Engineer: The target is a YacC family pilotin-like protein from Enterobacterales: MKKFLQLMCLSTLLTWSASSLALTESEAEDMADLTAVFVFLKNDCGYQNLPNGQIRRALVFFAQQNQWDLSNYETYNMKALGEDSYRDLSGIAIPTAKKCKALARDSLSLLAYVK

The starting design is a nanobody, numbered sequentially along its chain: EVQLLESGGGLVQPGGSLRLSCAASGRDSFNFATGWFRQAPGKGREFVATINLISGRTYYGDSVKGRFTISRDNSKNTAYLQMNSLRAEDTAVYYCAAARMPIGGGGAPEFYDYWGQGTQVTVSS

Predicted complex (target, then binder):
Amino acid sequence: MKKFLQLMCLSTLLTWSASSLALTESEAEDMADLTAVFVFLKNDCGYQNLPNGQIRRALVFFAQQNQWDLSNYETYNMKALGEDSYRDLSGIAIPTAKKCKALARDSLSLLAYVK
Amino acid sequence: EVQLLESGGGLVQPGGSLRLSCAASGRDSFNFATGWFRQAPGKGREFVATINLISGRTYYGDSVKGRFTISRDNSKNTAYLQMNSLRAEDTAVYYCAAARMPIGGGGAPEFYDYWGQGTQVTVSS
Repeated sequence: MKKFLQLMCLSTLLTWSASSLALTESEAEDMADLTAVFVFLKNDCGYQNLPNGQIRRALVFFAQQNQWDLSNYETYNMKALGEDSYRDLSGIAIPTAKKCKALARDSLSLLAYVK
Repeated sequence: EVQLLESGGGLVQPGGSLRLSCAASGRDSFNFATGWFRQAPGKGREFVATINLISGRTYYGDSVKGRFTISRDNSKNTAYLQMNSLRAEDTAVYYCAAARMPIGGGGAPEFYDYWGQGTQVTVSS
């Protein structure tokens, strides 16, 4: 009886490899990238008055719309990922004004879906 | 109003190489990601590769890992797909695509906002 139950549990572990039930590394990296875009807009593009609470809700809304499972979000070092993404964005050899215009066009509209 | 134009397709023998280019033009052509998809006759559109403009991270479809390399030249607003060790099953129309928002590793075509017209790659002996 107990060995049969262990075999059934082992069978369910084999199906677990489908692993669409938690935030993947690439999804976590994309969340960090989007966070870094908003930080860049606030720090480098003149949008310093964007409310941090609204930005956080927009990030959650974006993940939910893509059906990303945030249950393991805290297992990632999102601060370090976000700082890496911000540094990389700042270092791209494109004029800051051009970055600001394109990123504001595409990312600020996400705030309209949340309060 | 981003316009994408692919180039570099053609006929190549198995084991050969090609380099595809995707030139972005139009107002505000800086995007979050640029990717490549392909469609063989009678099949759905398959994810090939994507490059994240923000972080420089790259992602590849399983069928092309180790053979294809995506890159970007920001000064030319152009993405490249270097295709090495080509096989007959790589024969397809290759489309470049651009996304204005993060898309979780680039695999789902419905999340790309702009598409090129496609360039034919034919691998035949």

How does it sit?

Analyst: It has no reliable placement on the target. Every structure and outcome here is a computed prediction, untested by experiment. Each variant is compared with the reference, the best design so far.

Engineer: Predicted gain, loss or no change from F to I at position 32 in CDR1, with P to R at 102 in CDR3?

Analyst: Loss. Neither design settles into a pose, so contacts cannot explain it.

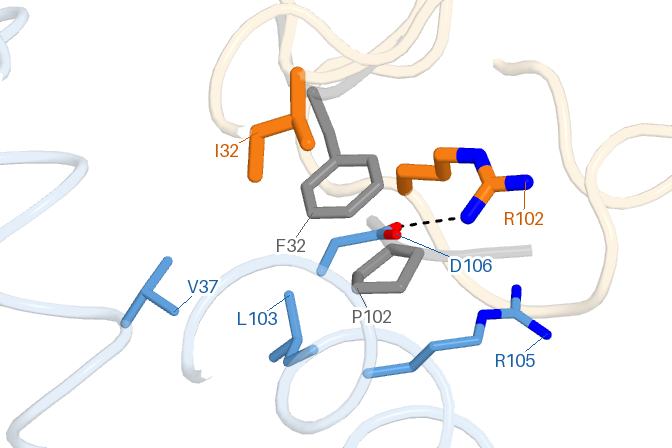
Positions 32 (F to I) and 102 (P to R) near target V37, L103, R105 and D106, with old side chains gray, new ones orange and target residues blue. Each close-up shows one of several predicted models, with close polar atoms joined by dashes; the text goes by what most predictions agree on, which may be fewer bonds.

Engineer: Does G to D at position 105 in CDR3 improve predicted binding?

Analyst: Yes, and this becomes the reference. A pose emerges, though binder D105 only grazes target S26. Replacing glycine may restrict the loop's flexibility.

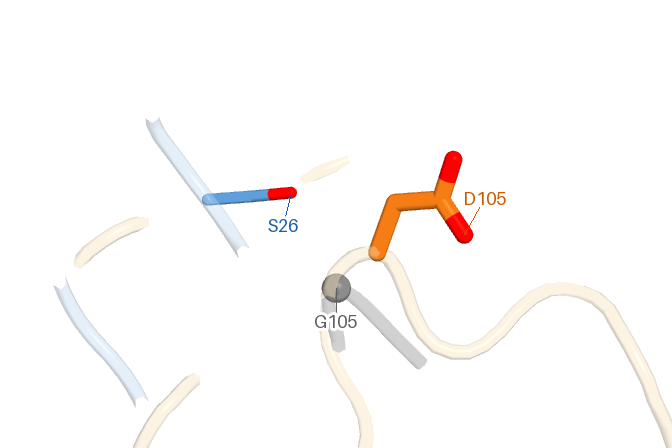
G to D at position 105, beside target S26.

Engineer: Would R to K at position 57 in CDR2 be a predicted upgrade?

Analyst: No, a large downgrade. Binder R57 forms salt bridges with target E25 and E29, and with lysine the pose becomes uncertain. Positive charge alone seems insufficient.

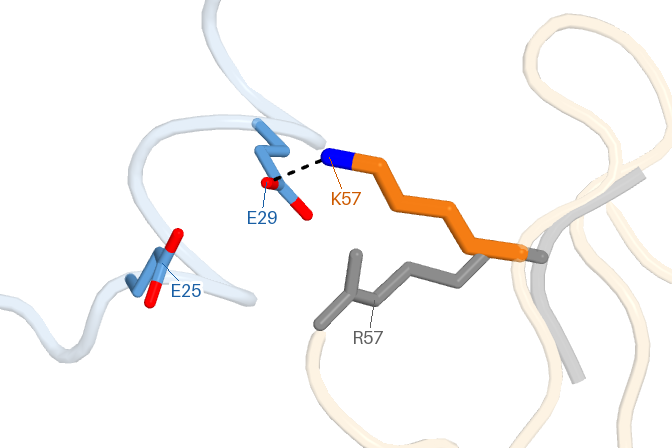
R to K at position 57, with target E25 and E29.

Engineer: Does modelled affinity rise or fall with M to R at position 101 and G to H at 106, both in CDR3?

Analyst: It rises, and both are kept. Binder 101 gives up packing on target F62 and D106, but the new histidine packs against and hydrogen-bonds to target D30. Binder R57 also moves its salt bridge from target E29 to D33. Neither substitution can take sole credit.

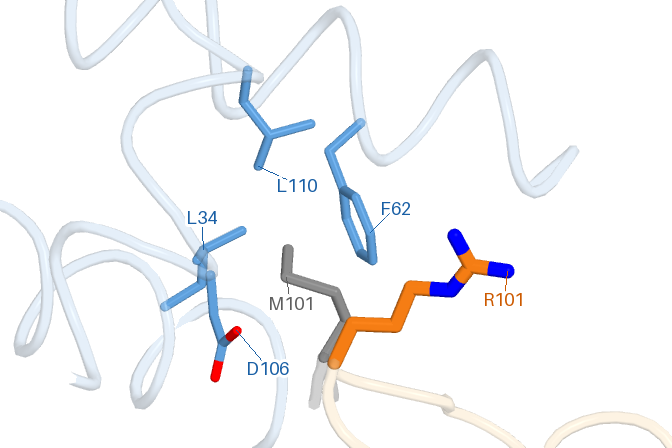
M to R at position 101, with target L34, F62, D106 and L110.

Engineer: Gain, loss or no change in the prediction from N to R at position 52 in CDR2?

Analyst: Loss. Arginine replaces a hydrogen bond to target D33 with salt bridges to D30 and D33. However, binder F32 loses its packing on target D33, and binder R57 its hydrogen bond to target S85. The longer side chain may disturb its neighbours.

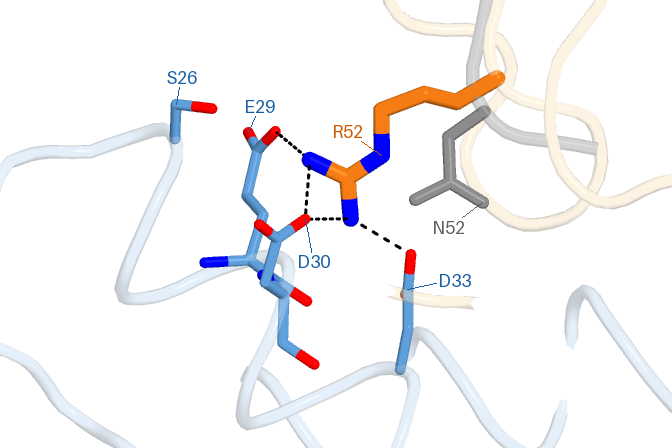
N to R at position 52, with target S26, E29, D30 and D33.

Engineer: Is F to M at position 30 in CDR1, with S to T at 55 in CDR2, expected to improve binding?

Analyst: No, it is far worse, with no dependable pose. Binder F30 lies against the hydrophobic target residues I92, I94, A102 and L103, while binder S55 hydrogen-bonds to target D33. Losing the ring or adding threonine's methyl could be responsible.

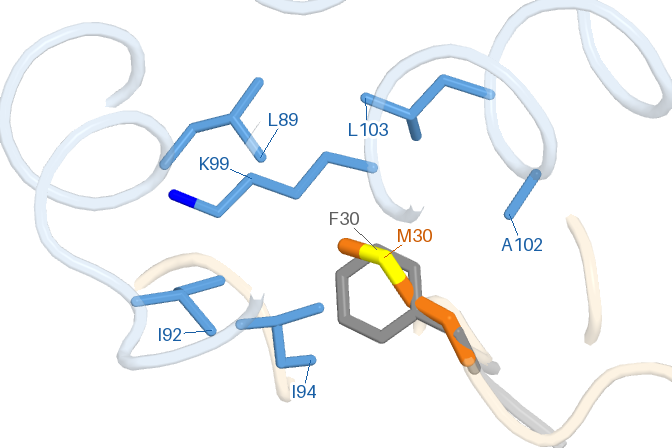
F to M at position 30, with target L89, I92, I94, A102 and L103.

Engineer: Suppose N to R at position 52 comes with I to P at 103 in CDR3. A predicted upgrade?

Analyst: More of a wash, so the reference stays. Arginine forms salt bridges with target E29, D30 and D33, while proline loses binder I103's backbone hydrogen bond to target D30. The contacts don't show why the pair fares better than arginine alone.

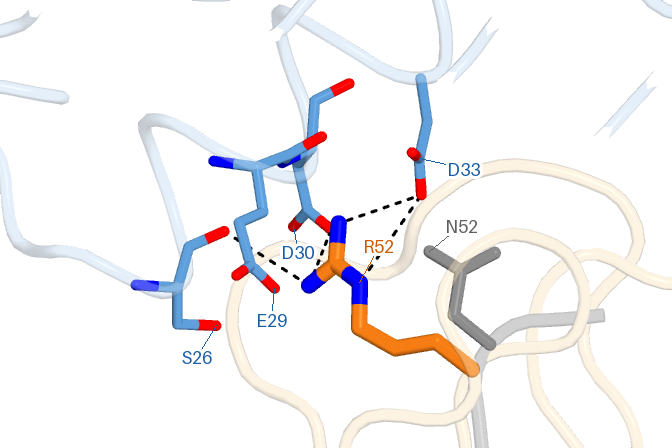
N to R at position 52, with target S26, E29, D30 and D33.

Engineer: Does L to W at position 53 in CDR2 gain or lose predicted affinity?

Analyst: It gains a great deal and becomes the reference. Both side chains only brush target I92, so direct contact doesn't explain it. Binder R100 no longer sits close to the like-charged target R105, which may help.

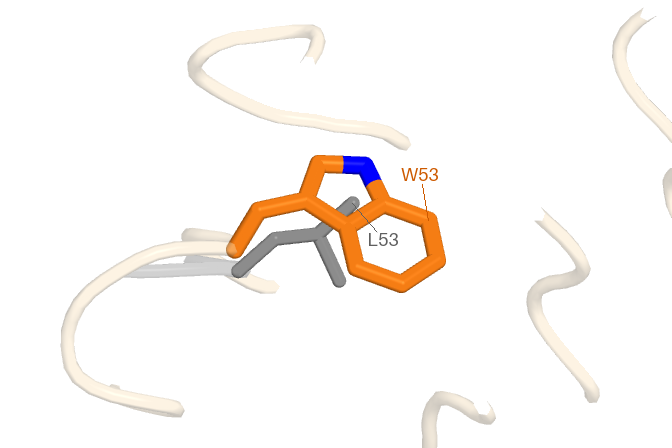
L to W at position 53, with no target residue near enough to draw.

Engineer: What about R to K at position 57 with I to P at 103: predicted gain, loss or no change?

Analyst: A large loss. Binder R57 holds a salt bridge to target D33 and hydrogen bonds to S85 and the L81 backbone, whereas lysine engages only target E29. Proline again drops the backbone bond to target D30. Either could contribute.

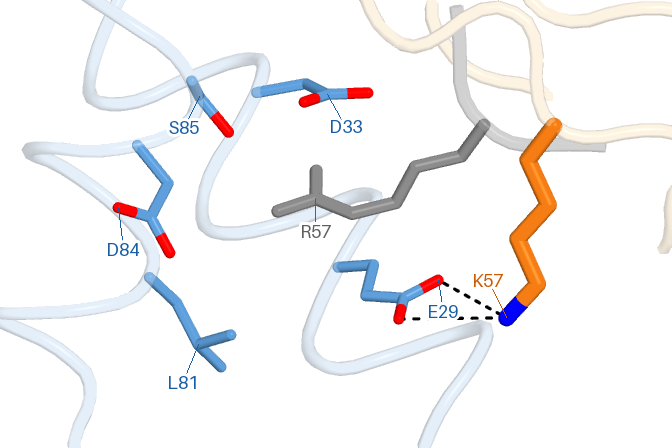
R to K at position 57, with target E29, D33, L81, D84 and S85.

Engineer: Does N to R at position 52 with R to K at 57 improve modelled binding?

Analyst: No, it makes it much worse. Binder N52 hydrogen-bonds to both target D30 and D33. The new arginine reaches target S26 and D30, and the lysine reaches E29, so neither position holds D33 any longer.

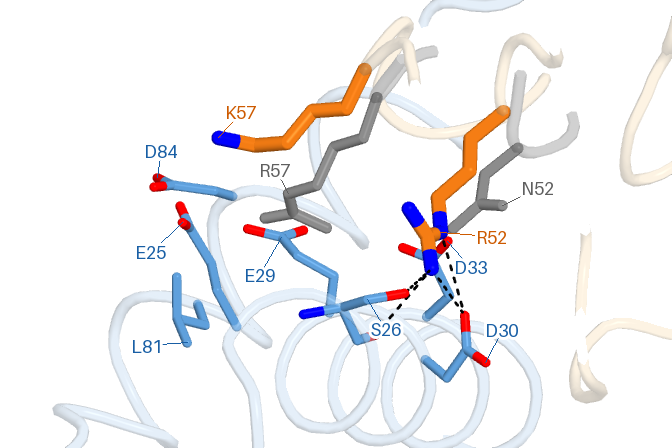
N to R at position 52 and R to K at 57, with target S26, E29, D30 and D33.

Engineer: Suppose N to R at position 52 goes into this reference alone. Is an upgrade expected?

Analyst: No, a steep downgrade. Salt bridges replace the hydrogen bonds to target D30 and D33, but binder F32 stops packing on both. Compact asparagine seems to fit this spot better, despite the attraction of opposite charges.

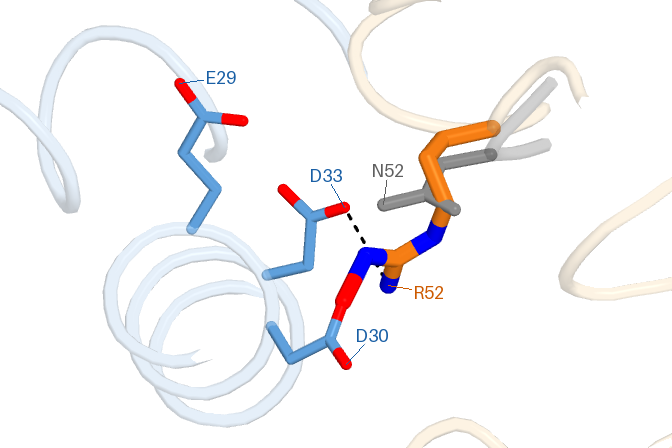
N to R at position 52, with target E29, D30 and D33.

Engineer: Is I to P at position 103 alone predicted to gain or lose affinity?

Analyst: It loses heavily. Proline has no backbone NH to donate, and merely skims target D30 and W68. The missing hydrogen bond to target D30 probably matters here, although proline is tolerated alongside binder R52 in the earlier reference.

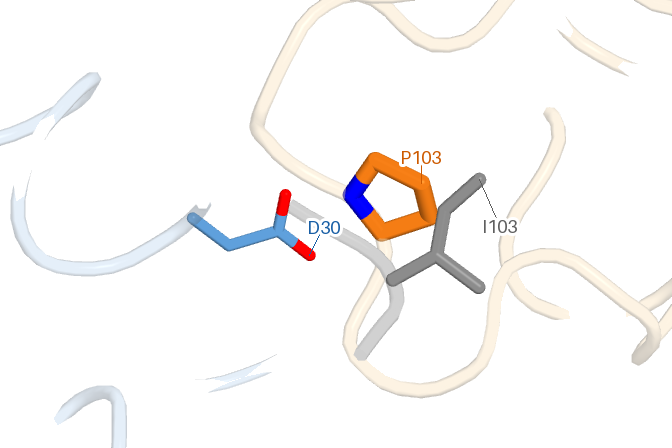
I to P at position 103, beside target D30.

Engineer: Computed gain, loss or no change from S to T at position 55 with H to G at 106?

Analyst: A large loss, and the placement becomes unreliable. Binder S55 hydrogen-bonds to target D33 and packs on S85, and binder H106 holds target D30. Both aspartates have a partner altered, so the blame cannot be divided.

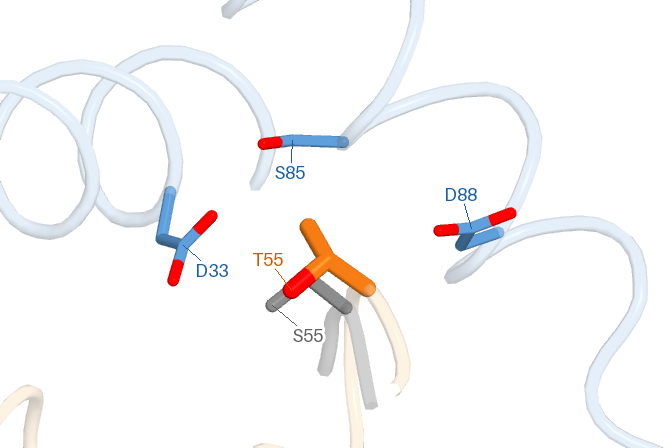
S to T at position 55, with target D33, S85 and D88.

Engineer: Does I to F at position 103 with G to S at 104 in CDR3 improve predicted binding?

Analyst: No, it is far worse, without a settled pose. In the reference, both backbones hydrogen-bond to target D30, and binder G104 also bonds to target S26. Larger side chains may prevent that close approach.

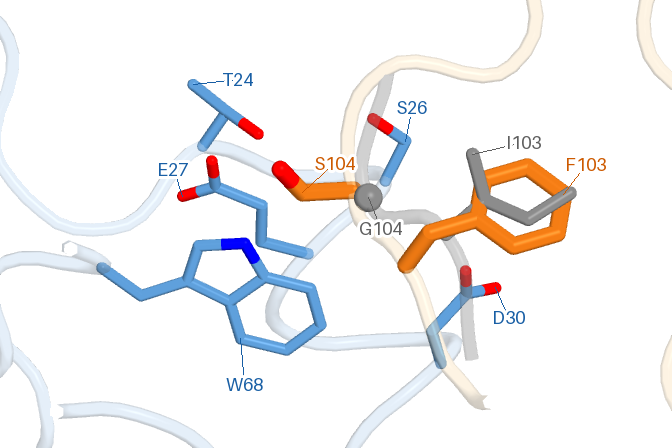
I to F at position 103 and G to S at 104, overlaid on the reference pose near target S26, E27, D30 and W68.

Engineer: Would swapping I to A at position 54 in CDR2 and G to N at 104 be a modelled upgrade?

Analyst: No, a major downgrade, again with no clear pose. Binder I54 packs on target D33, V37 and L89, and alanine has less reach. This is also another replacement of binder G104, so either substitution could be the cause.

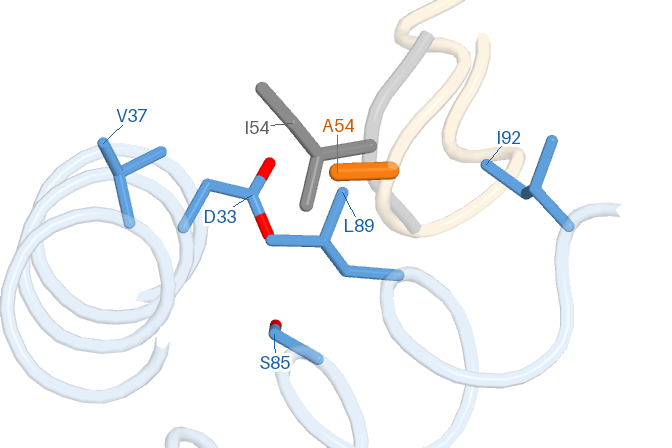
I to A at position 54, with target D33, V37, S85, L89 and I92.

Engineer: Does R to K at position 57, alone in this reference, raise or lower predicted affinity?

Analyst: It lowers it sharply. Lysine pairs with target E29 but loses D33, S85 and the L81 backbone. Arginine's broad guanidinium group can hold several partners at once, which probably explains why lysine falls short in both references.

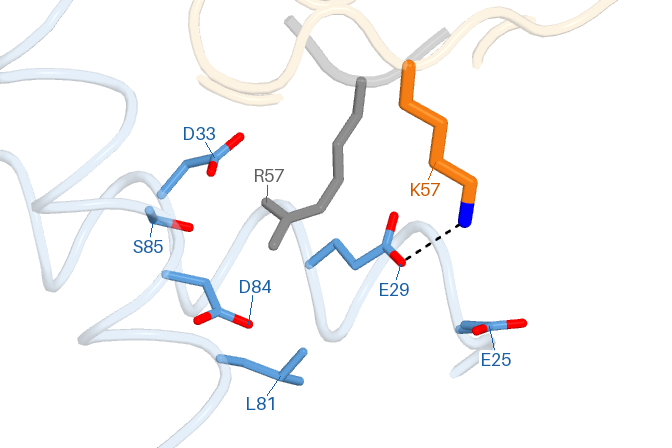
R to K at position 57, with target E29, D33, L81 and S85.

Engineer: Predicted gain, loss or no change from I to A at position 54 with F to K at 111 in CDR3?

Analyst: Gain, and both are carried forward. Alanine gives up target D33 and V37, but still packs on L89 and adds a backbone-to-backbone hydrogen bond with it, perhaps by sitting closer. Binder F111 has no consistent contact, and lysine just grazes target N66. Credit is unresolved, but alanine's success here points to binder N104 as the earlier problem.

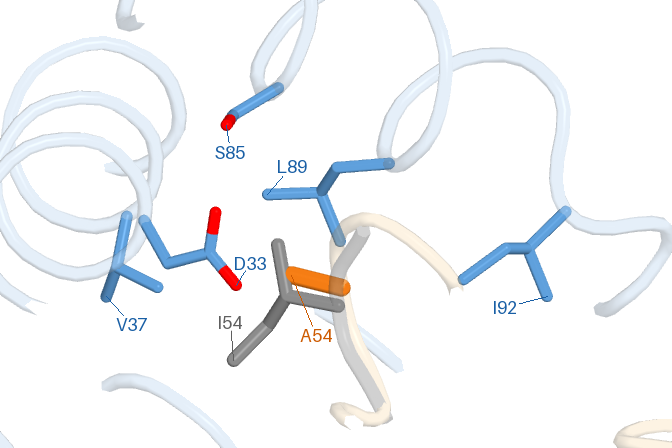
I to A at position 54, with target D33, V37, S85, L89 and I92.

Engineer: Does P to S at position 102 improve computed binding?

Analyst: No, it is much worse, and the pose is no longer trustworthy. Binder P102 rests on target D30, L34 and F62. Serine probably sacrifices both the ring's nonpolar surface and its stiffening of the loop.

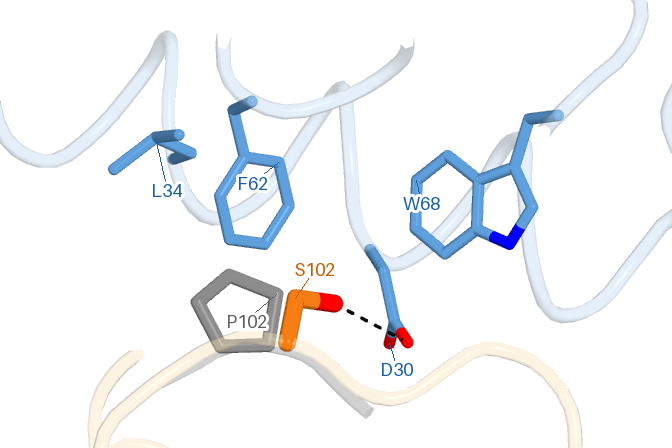
P to S at position 102, with target D30, L34, F62 and W68.

Engineer: Suppose we take A to I at position 54 with S to T at 55. An upgrade in the prediction?

Analyst: No, a large downgrade. Isoleucine packs on target S85 and L89 but loses the backbone bond to L89. Threonine stays against target S85 but loses the hydrogen bond to D33. Extra bulk may displace this turn, though neither substitution is isolated.

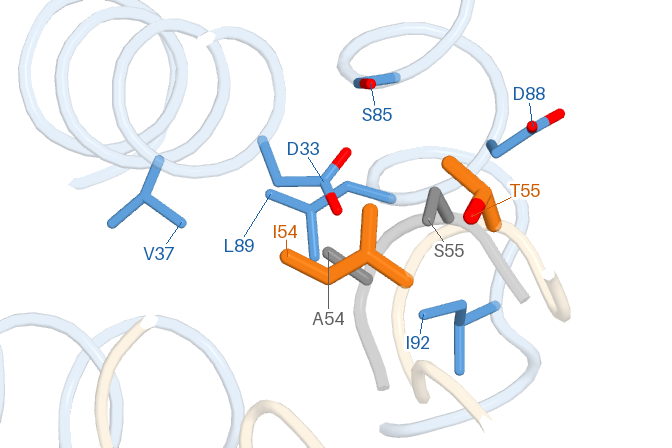
A to I at position 54 and S to T at 55, with target D33, S85, D88 and L89.

Engineer: Which design is best overall?

Analyst: The one carrying W53, A54, R101, D105, H106 and K111: EVQLLESGGGLVQPGGSLRLSCAASGRDSFNFATGWFRQAPGKGREFVATINWASGRTYYGDSVKGRFTISRDNSKNTAYLQMNSLRAEDTAVYYCAAARRPIGDHGAPEKYDYWGQGTQVTVSS

It is predicted to bind far better than the start, with a confident interface.

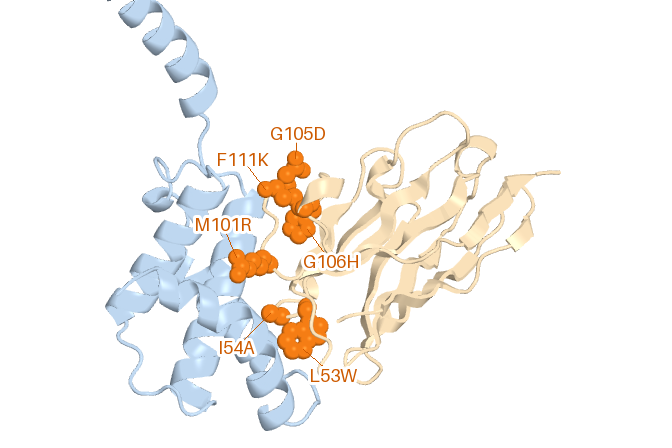
The final complex, with the target pale blue, the binder pale orange and side chains that differ from the start as orange spheres.

Engineer: What does this target want from a binder?

Analyst: The predictions favor precisely placed hydrogen-bonding groups around the target's acidic helix at E29, D30 and D33. Binder N52 bridges both aspartates, while binder S55 and R57 hold target D33. Binder H106 and the backbones of I103 and G104 hold target D30.

They also favor nonpolar packing nearby: binder P102 on target L34 and F62, binder F30 on target A102 and L103, and binder W53, which in the final complex packs on target L89, I92 and L103. Small binder A54 sits against target L89. Further out, binder R101 now contacts target F62, S109 and L110, and binder D28 pairs with target K101 and R105.

In the binder, the predictions argue against lysine at 57, arginine at 52, serine at 102 and proline at 103. Threonine at 55 and anything larger than glycine at 104 are also suspect, though they appear only in paired substitutions. Around this acidic patch, fit seems to count for more than added positive charge.